Researcher: How does an antibody grip a surface where greasy side chains lie among charged ones, which are costly to bury without a partner? The target is a Spirochaetota protein containing a type II secretion system GspE N-terminal domain.

Target: MKKIGELFIENKVLTQKELDSALKIQKSLDVKRPLGEILVDLGLITYDKLINYIDIQLKALEESIR

Starting antibody Fv: VH: QVQLVQSGAEVKKPGSSVKVSCEASGVTFDIYIDSWVRQAPGQGLEWMGGIAPIFGKANYAQKFQGRVTITADGLTSTVYMELSRLRSEDTAVYFCARLTLNVKTLPLKSIIWGQGTMVTVSA VL: DIQMTQSPSSLSASVGDRVTITCRASQSVKIKLNWYQQKPGKAPSLLIFSASSLYSGVPSRFSGSGSGTDFTLTISSLQPEDFATYYCQQILNMPYTFGQGTKVEIK

Co-folded model of the target and the binder:
């Protein structure tokens, strides 16, 4: 299953530099938070876009299991 | 504590551009998003756009897309808003605002506003 | 864009009154909702963040409630310094839109 960050790179939603910086912030947090929520809080993506890509990710997983 | 100091008032002709600066005084290691908000005389607050300077990516309200450019200079701790093709309807006070996030948890920590910059567009 | 609608647009009240201002979002903003006070000629100031959290230094007569699409700012006992215009703002998605404002005037 592709991680949501990989989908964002492939679809040019984020640059690799932006993704790497967000992942570094994620690792530095005291409380574990999903990458998508961090991206929304930092203004890099909208919540609607996050939900759309989560749906794409889940649909791809469902197809691979069949 | 960080303070936001904006450039002075401007009088502009229709069709021209204006560039307003917002300088942060003080040192911070926090993550923040800087926004530009305007208020026409007697009107409400209107969010124009914002930038997370650590990423350098600006986002704009659809109304202003193509006319506004927001940039950040990390060396001078200054964020800029440039509005082009000015019209009389662009007469407003322009505020910068800094939304500071906690670096460990990312919840909102504070919001700090600049003093405002009056931009008057008249012939 | 998420539209924020405040009600009422204005109200008149006396010192000591309980004042309630509402804000409705066109879609869920979860609890990412701030309330501001603005006096003439000044920048807005934060009162409430995350729908219900009182910002440091703000008097306890101010309170916020709600989640999702419906939010309320309450002033339990209006004071002379509270005559101002109040704005809600969602900060879930850019653009971080404001309500149109509610002017609170002396009766």
């Amino acid at each position: 299953m592709k991680k949501i960050g990989e989908l964002f790179i492939e679809n040019k939603v984020l640059t690799q530099k932006e993704l790497d910086s967000a992942l570094k912030i994620q690792k530095s947090l005291d409380v574990k938070r999903p990458l998508g929520e961090i991206l929304v809080d930092l203004g890099l993506i909208t919540y609607d876009k996050l939900i759309n890509y989560i749906d794409i990710q889940l649909k791809a997983l469902e197809e691979s299991i069949r | 504590q960080v303070q936001l100091v904006q450039s002075g008032a401007e009088v502009k002709k229709p069709g021209s551009s204006v560039k307003v600066s917002c300088e942060a005084s003080g040192v911070t290691f926090d993550i923040y998003i800087d926004s530009w908000v305007r208020q026409a005389p007697g009107q409400g607050l209107e969010w124009m756009g914002g930038i997370a300077p650590i990423f350098g990516k600006a986002n704009y309200a659809q109304k202003f897309q193509g006319r506004v450019t927001i940039t950040a200079d990390g060396l001078t701790s200054t964020v800029y808003m440039e509005l082009s093709r000015l019209r009389s309807e662009d007469t407003a006070v322009y505020f910068c605002a800094r939304l500071t996030l906690n670096v460990k948890t990312l919840p909102l920590k504070s919001i700090i506003w600049g003093q405002g910059t009056m931009v008057t567009v008249s012939a | 864009d998420i539209q924020m609608t405040q009600s009422p647009s204005s109200l008149s009240a006396s010192v000591g009154d309980r004042v309630t201002i509402t804000c409705r979002a066109s879609q869920s903003v979860k609890i990412k909702l701030n309330w501001y006070q603005q006096k003439p000629g000044k920048a807005p100031s934060l009162l409430i963040f995350s729908a219900s959290s009182l910002y440091s230094g703000v008097p306890s007569r101010f309170s916020g409630s709600g989640s999702g699409t419906d939010f309320t700012l309450t002033i339990s006992s209006l004071q002379p310094e509270d005559f101002a215009t109040y704005y809600c703002q969602q900060i879930l998605n850019m653009p971080y839109t404001f309500g149109q404002g509610t002017k609170v005037e002396i009766k």

Modeller: Each chain is numbered sequentially, and residues labelled heavy or light are the antibody's. All structures and binding effects here are computed, and would take experiments to confirm. The starting antibody has no reliable predicted pose.

Researcher: What does light L92F + N93Y + Y96F do in CDR-L3?

Modeller: It scores below the start, which remains the baseline. The loop becomes more aromatic, but neither design docks convincingly, so contacts cannot explain the drop.

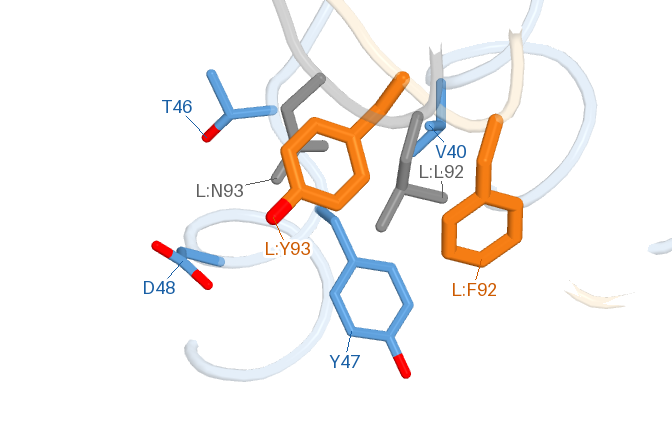
Light L92F + N93Y near target Val40, Thr46, Tyr47 and Asp48, with old side chains gray, new ones orange and the target blue. Each close-up shows one of several predicted models, with close polar atoms joined by dashes; some don't hold up in repeat predictions, and the text doesn't count them.

Researcher: And heavy N102D + light Y55H, in CDR-H3 and CDR-L2?

Modeller: This variant is more likely to bind, by the model, and becomes the baseline. A pose emerges, yet neither the new carboxylate nor the histidine steadily touches the target, so any influence is presumably indirect.

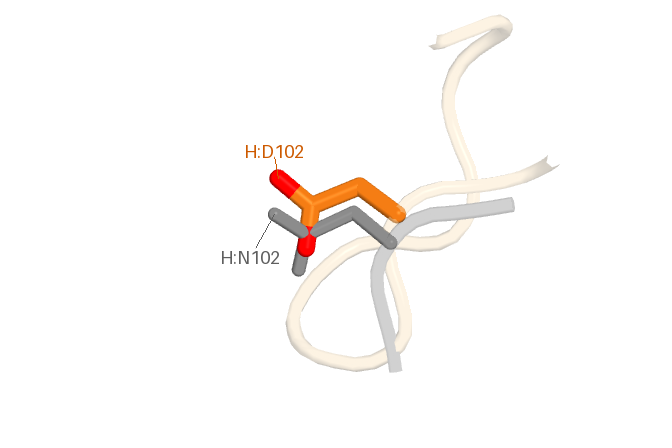
Heavy N102D, with no target residue close enough to draw.

Researcher: What about heavy I54E + L101F, in CDR-H2 and CDR-H3?

Modeller: The predicted effect is negative, so both are set aside. Heavy position 54 makes no steady contact either way, and heavy Phe101 only grazes target Asp41, where leucine packed. Some packing appears elsewhere, but heavy Lys57 loses its salt bridge to target Glu18, and light Asn93 its hydrogen bond to the target Asp48 backbone.

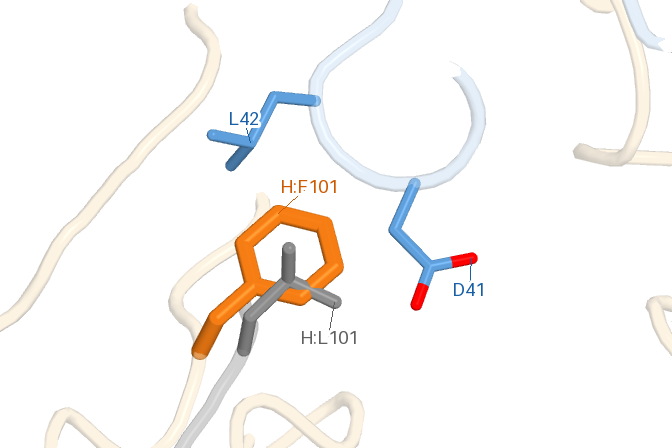
Heavy L101F beside target Asp41 and Leu42.

Researcher: How does heavy K104R + light N93M fare, in the two CDR3 loops?

Modeller: It is expected to be a far weaker binder, and no dependable pose remains. In the baseline, heavy Lys104 pairs backbone to backbone with target Asp30, while light Asn93 hydrogen-bonds to the backbone of target Tyr47 and Asp48. Methionine lacks asparagine's amide, which may matter, though arginine could share the blame.

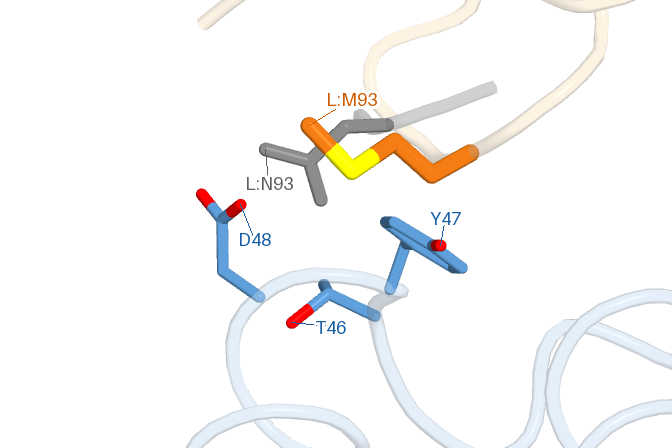
Light N93M beside target Thr46, Tyr47 and Asp48.

Researcher: Take heavy V103I + light M94I, in those same loops.

Modeller: It scores about level with the baseline, which stays. Heavy Ile103 skims target Leu29 as valine did. Light Ile94 rests against target Thr46, which methionine only brushed, but heavy Thr105 leaves target Val31. The packing seems merely redistributed.

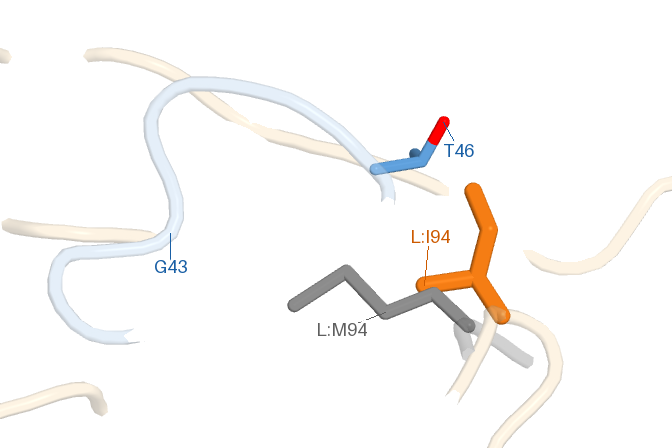
Light M94I near target Gly43 and Thr46.

Researcher: What happens with heavy I33T in CDR-H1, together with heavy L101F?

Modeller: The pair is expected to enhance affinity and is carried forward. The smaller heavy Thr33 still lies against target Leu42, and heavy Phe101 now covers it as well as Asp41. Heavy Phe55 gains target Ala22 and Ile25, and heavy Leu106 a backbone hydrogen bond to target Arg33. These gains may outweigh the lost salt bridge from heavy Lys57 to target Glu18. L101F also featured in a poorer variant, so context seems to matter.

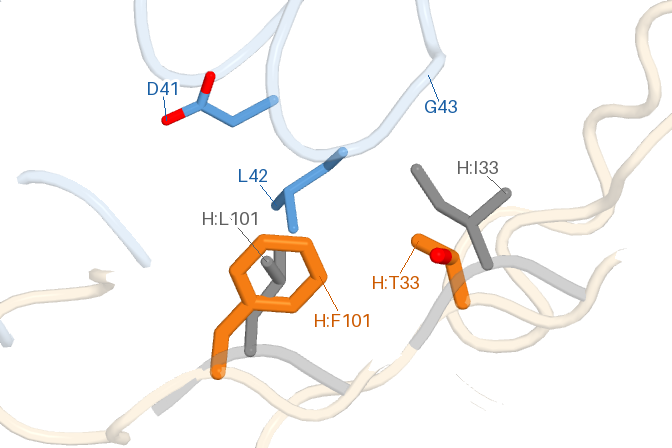
Heavy I33T + L101F with target Asp41, Leu42 and Gly43.

Researcher: And heavy K104G + light K32F, the latter in CDR-L1?

Modeller: Binding becomes much less likely, by the model, and the pose dissolves. Phenylalanine cannot replace light Lys32's salt bridge to target Asp41. Glycine removes heavy Lys104's packing against target Asp30 and may loosen the backbone pairing. Either could be responsible.

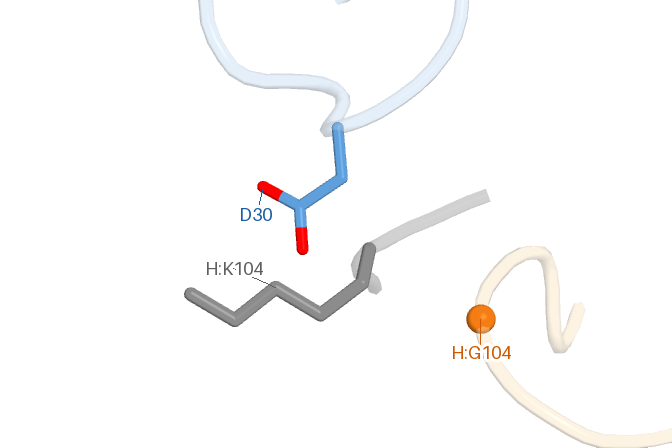
Heavy K104G near target Asp30, laid onto the earlier design's pose.

Researcher: What of heavy T33G + F55Y, in CDR-H1 and CDR-H2?

Modeller: It scores far below the baseline, without a credible pose. Both original residues touch target Leu42, and heavy Phe55 also spans target Ser21, Ala22, Ile25 and Leu44. Removing one side chain and adding a hydroxyl to the other plausibly spoils a largely nonpolar fit.

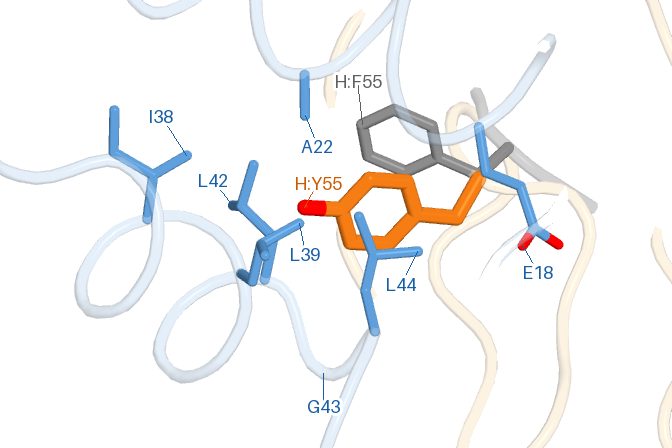
Heavy F55Y laid onto the earlier design's pose, among target Glu18, Ala22, Ile38, Leu39, Leu42, Gly43 and Leu44.

Researcher: Consider heavy K57Y + light Y96T, in CDR-H2 and CDR-L3.

Modeller: The predicted effect is strongly negative, again with no trustworthy pose. Heavy Lys57 had leaned on target Leu44, and light Tyr96 only brushed target Val40 and Gly43. Such modest contacts do not readily explain so large a loss.

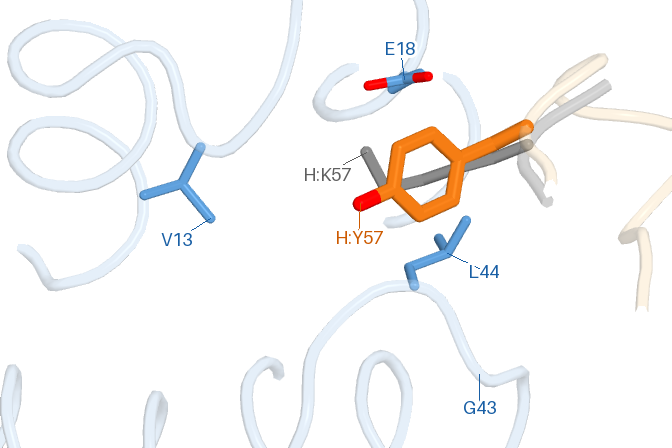
Heavy K57Y with target Val13, Glu18, Gly43 and Leu44.

Researcher: What do two carboxylates in CDR-H2 do, heavy P53E + I54E?

Modeller: They give what is expected to be a stronger binder, and the new baseline. Like the residues they replace, neither really engages the target, though heavy Glu54 grazes target Ile25. However, heavy Phe55 now reaches target Glu18, and heavy Lys57 regains its salt bridge there. Replacing proline may let the loop settle differently, but no variant isolates that.

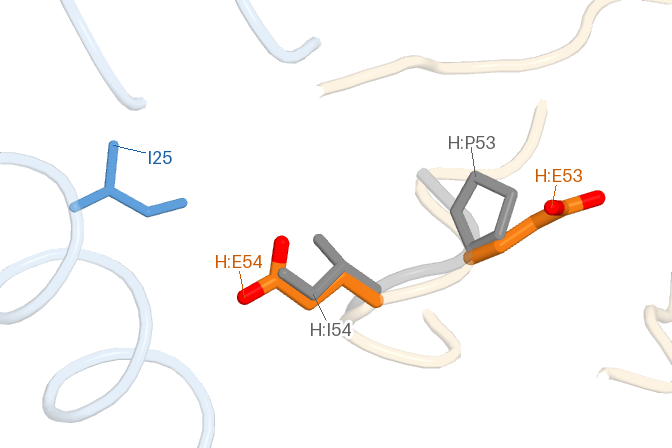
Heavy P53E + I54E near target Ile25.

Researcher: And heavy G56D + P107R + light M94Q, across CDR-H2, CDR-H3 and CDR-L3?

Modeller: This scores above the baseline, and all three are kept. The contacts do not show why. Heavy position 56 still has no steady partner, and heavy Arg107 skims target Arg33 as proline did. Light Gln94 largely gives up methionine's packing on target Gly43, Ile45 and Thr46.

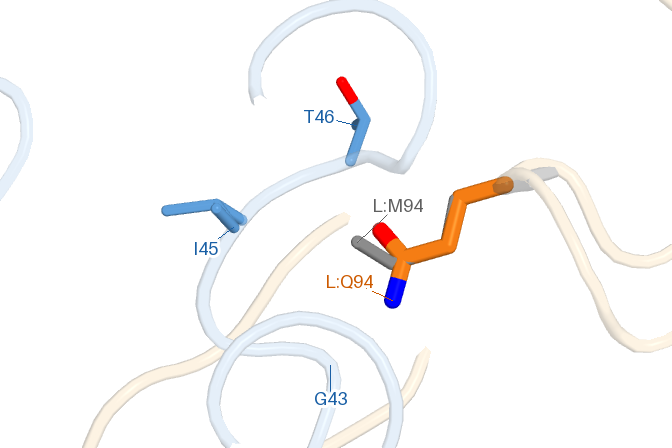
Light M94Q beside target Gly43, Ile45 and Thr46.

Researcher: How about larger side chains, with heavy F55W + light L92Y?

Modeller: They are expected to reduce affinity sharply, despite new hydrogen bonds from heavy Trp55 to target Ser21 and from light Tyr92 to target Tyr47. Tryptophan loses phenylalanine's contact with target Ala22, while heavy Thr33 leaves target Leu42 and heavy Thr105 leaves target Val31. The added bulk may shift the whole fit.

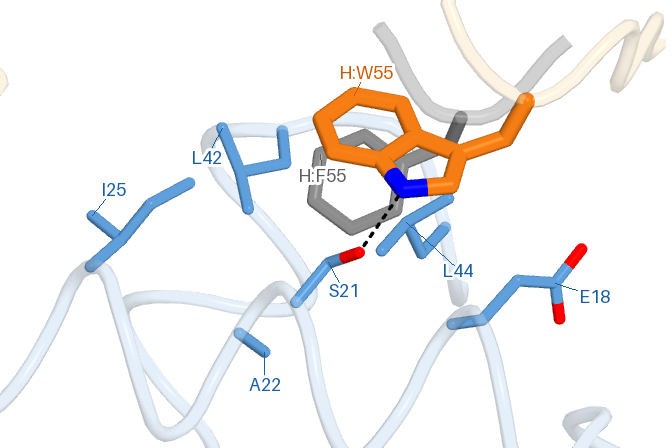
Heavy F55W among target Glu18, Ser21, Ala22, Ile25, Leu42 and Leu44.

Researcher: What does heavy T105A + R107W do in CDR-H3?

Modeller: Predicted binding is essentially unchanged, so the baseline stands. Heavy Ala105 keeps both the packing on target Val31 and the backbone hydrogen bond to Arg33, suggesting threonine's hydroxyl is dispensable. Heavy Trp107 lies more fully against target Arg33, with no evident net benefit.

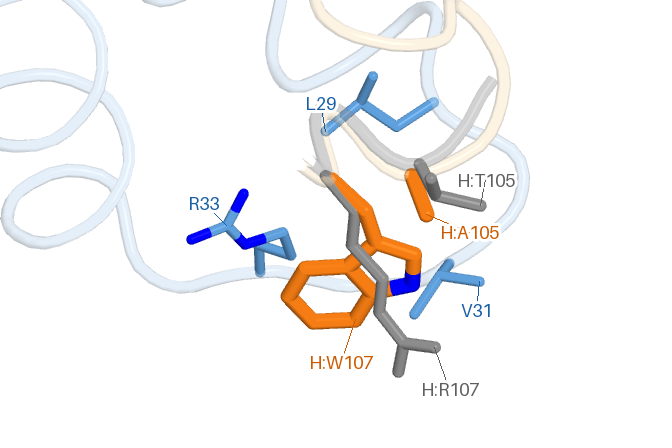
Heavy T105A + R107W with target Leu29, Val31 and Arg33.

Researcher: And heavy F55Y + T105N + L106F?

Modeller: That variant is less likely to bind, by the model. Heavy Tyr55 hydrogen-bonds to target Ser21 but lets go of Ala22, Ile25 and Leu42. Heavy Asn105 loses the backbone bond to target Arg33 and only skims Val31. Heavy Phe106 adds target Ile25 and Asp41 to leucine's contacts, apparently without making up the difference.

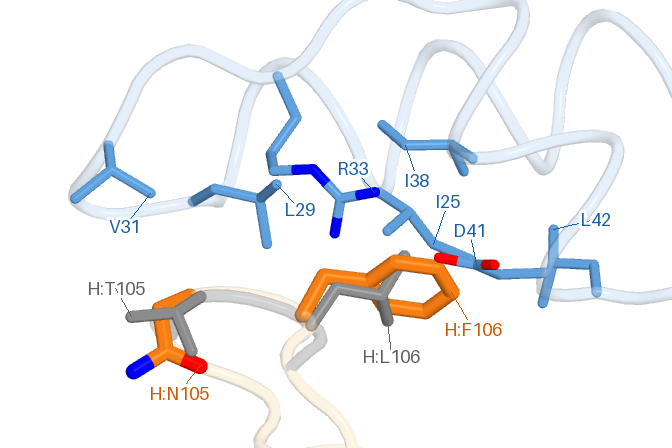
Heavy T105N + L106F among target Ile25, Leu29, Val31, Arg33, Ile38, Asp41 and Leu42.

Researcher: What about heavy E53D + light K30L, in CDR-H2 and CDR-L1?

Modeller: The predicted effect is roughly neutral, and neither is adopted. The shorter acid at heavy 53 still has no steady contact. Light Leu30 only brushes target Tyr47, where lysine packed, so that contact seems to matter little.

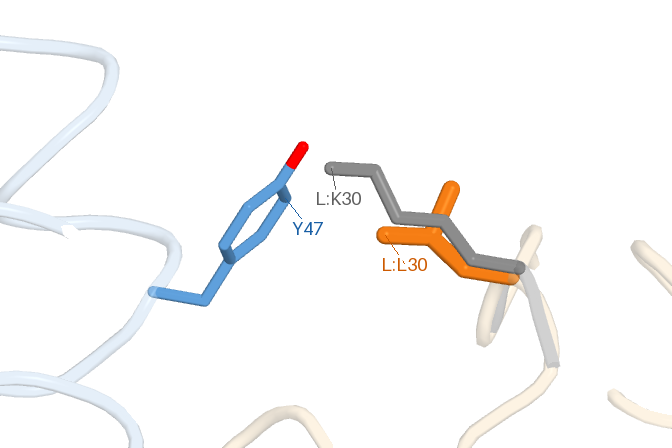
Light K30L beside target Tyr47.

Researcher: Which design is best overall?

Modeller: The one carrying heavy I33T + P53E + I54E + G56D + L101F + N102D + P107R and light Y55H + M94Q. It is far more likely to bind than the start, by the model, though confidence in its interface is only moderate.

Final antibody: VH: QVQLVQSGAEVKKPGSSVKVSCEASGVTFDIYTDSWVRQAPGQGLEWMGGIAEEFDKANYAQKFQGRVTITADGLTSTVYMELSRLRSEDTAVYFCARLTFDVKTLRLKSIIWGQGTMVTVSA VL: DIQMTQSPSSLSASVGDRVTITCRASQSVKIKLNWYQQKPGKAPSLLIFSASSLHSGVPSRFSGSGSGTDFTLTISSLQPEDFATYYCQQILNQPYTFGQGTKVEIK

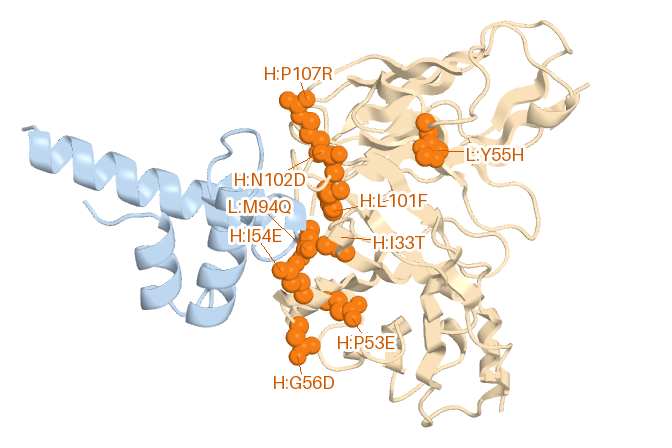
The final complex, with the target pale blue, the antibody pale orange and side chains that differ from the start as orange spheres.

Researcher: So what does this target want from a binder?

Modeller: The predictions favor a nonpolar center. Heavy Phe55 spreads over target Ala22, Ile25, Leu42 and Leu44, heavy Leu106 covers target Leu29, Ile38 and Leu42, and heavy Ile31 and Thr33 complete the packing.

Around it, they favor matched polar partners: heavy Lys57 for target Glu18, light Lys32 for target Asp41, and light Asn93's amide for target Tyr47 and Asp48. Heavy Asn59 bonds to the target Gly43 backbone. Heavy Lys104, Thr105 and Leu106 use their own backbone to hold target Asp30 and Arg33, with a small side chain sufficing at heavy 105. Acidic residues are accommodated at CDR-H2 positions that make little contact.

They disfavor tyrosine or tryptophan at heavy 55, even with an extra hydrogen bond, and replacing heavy Lys57, heavy Lys104, light Lys32 or light Asn93. Those mutations always came with others, so each individual warning remains an inference.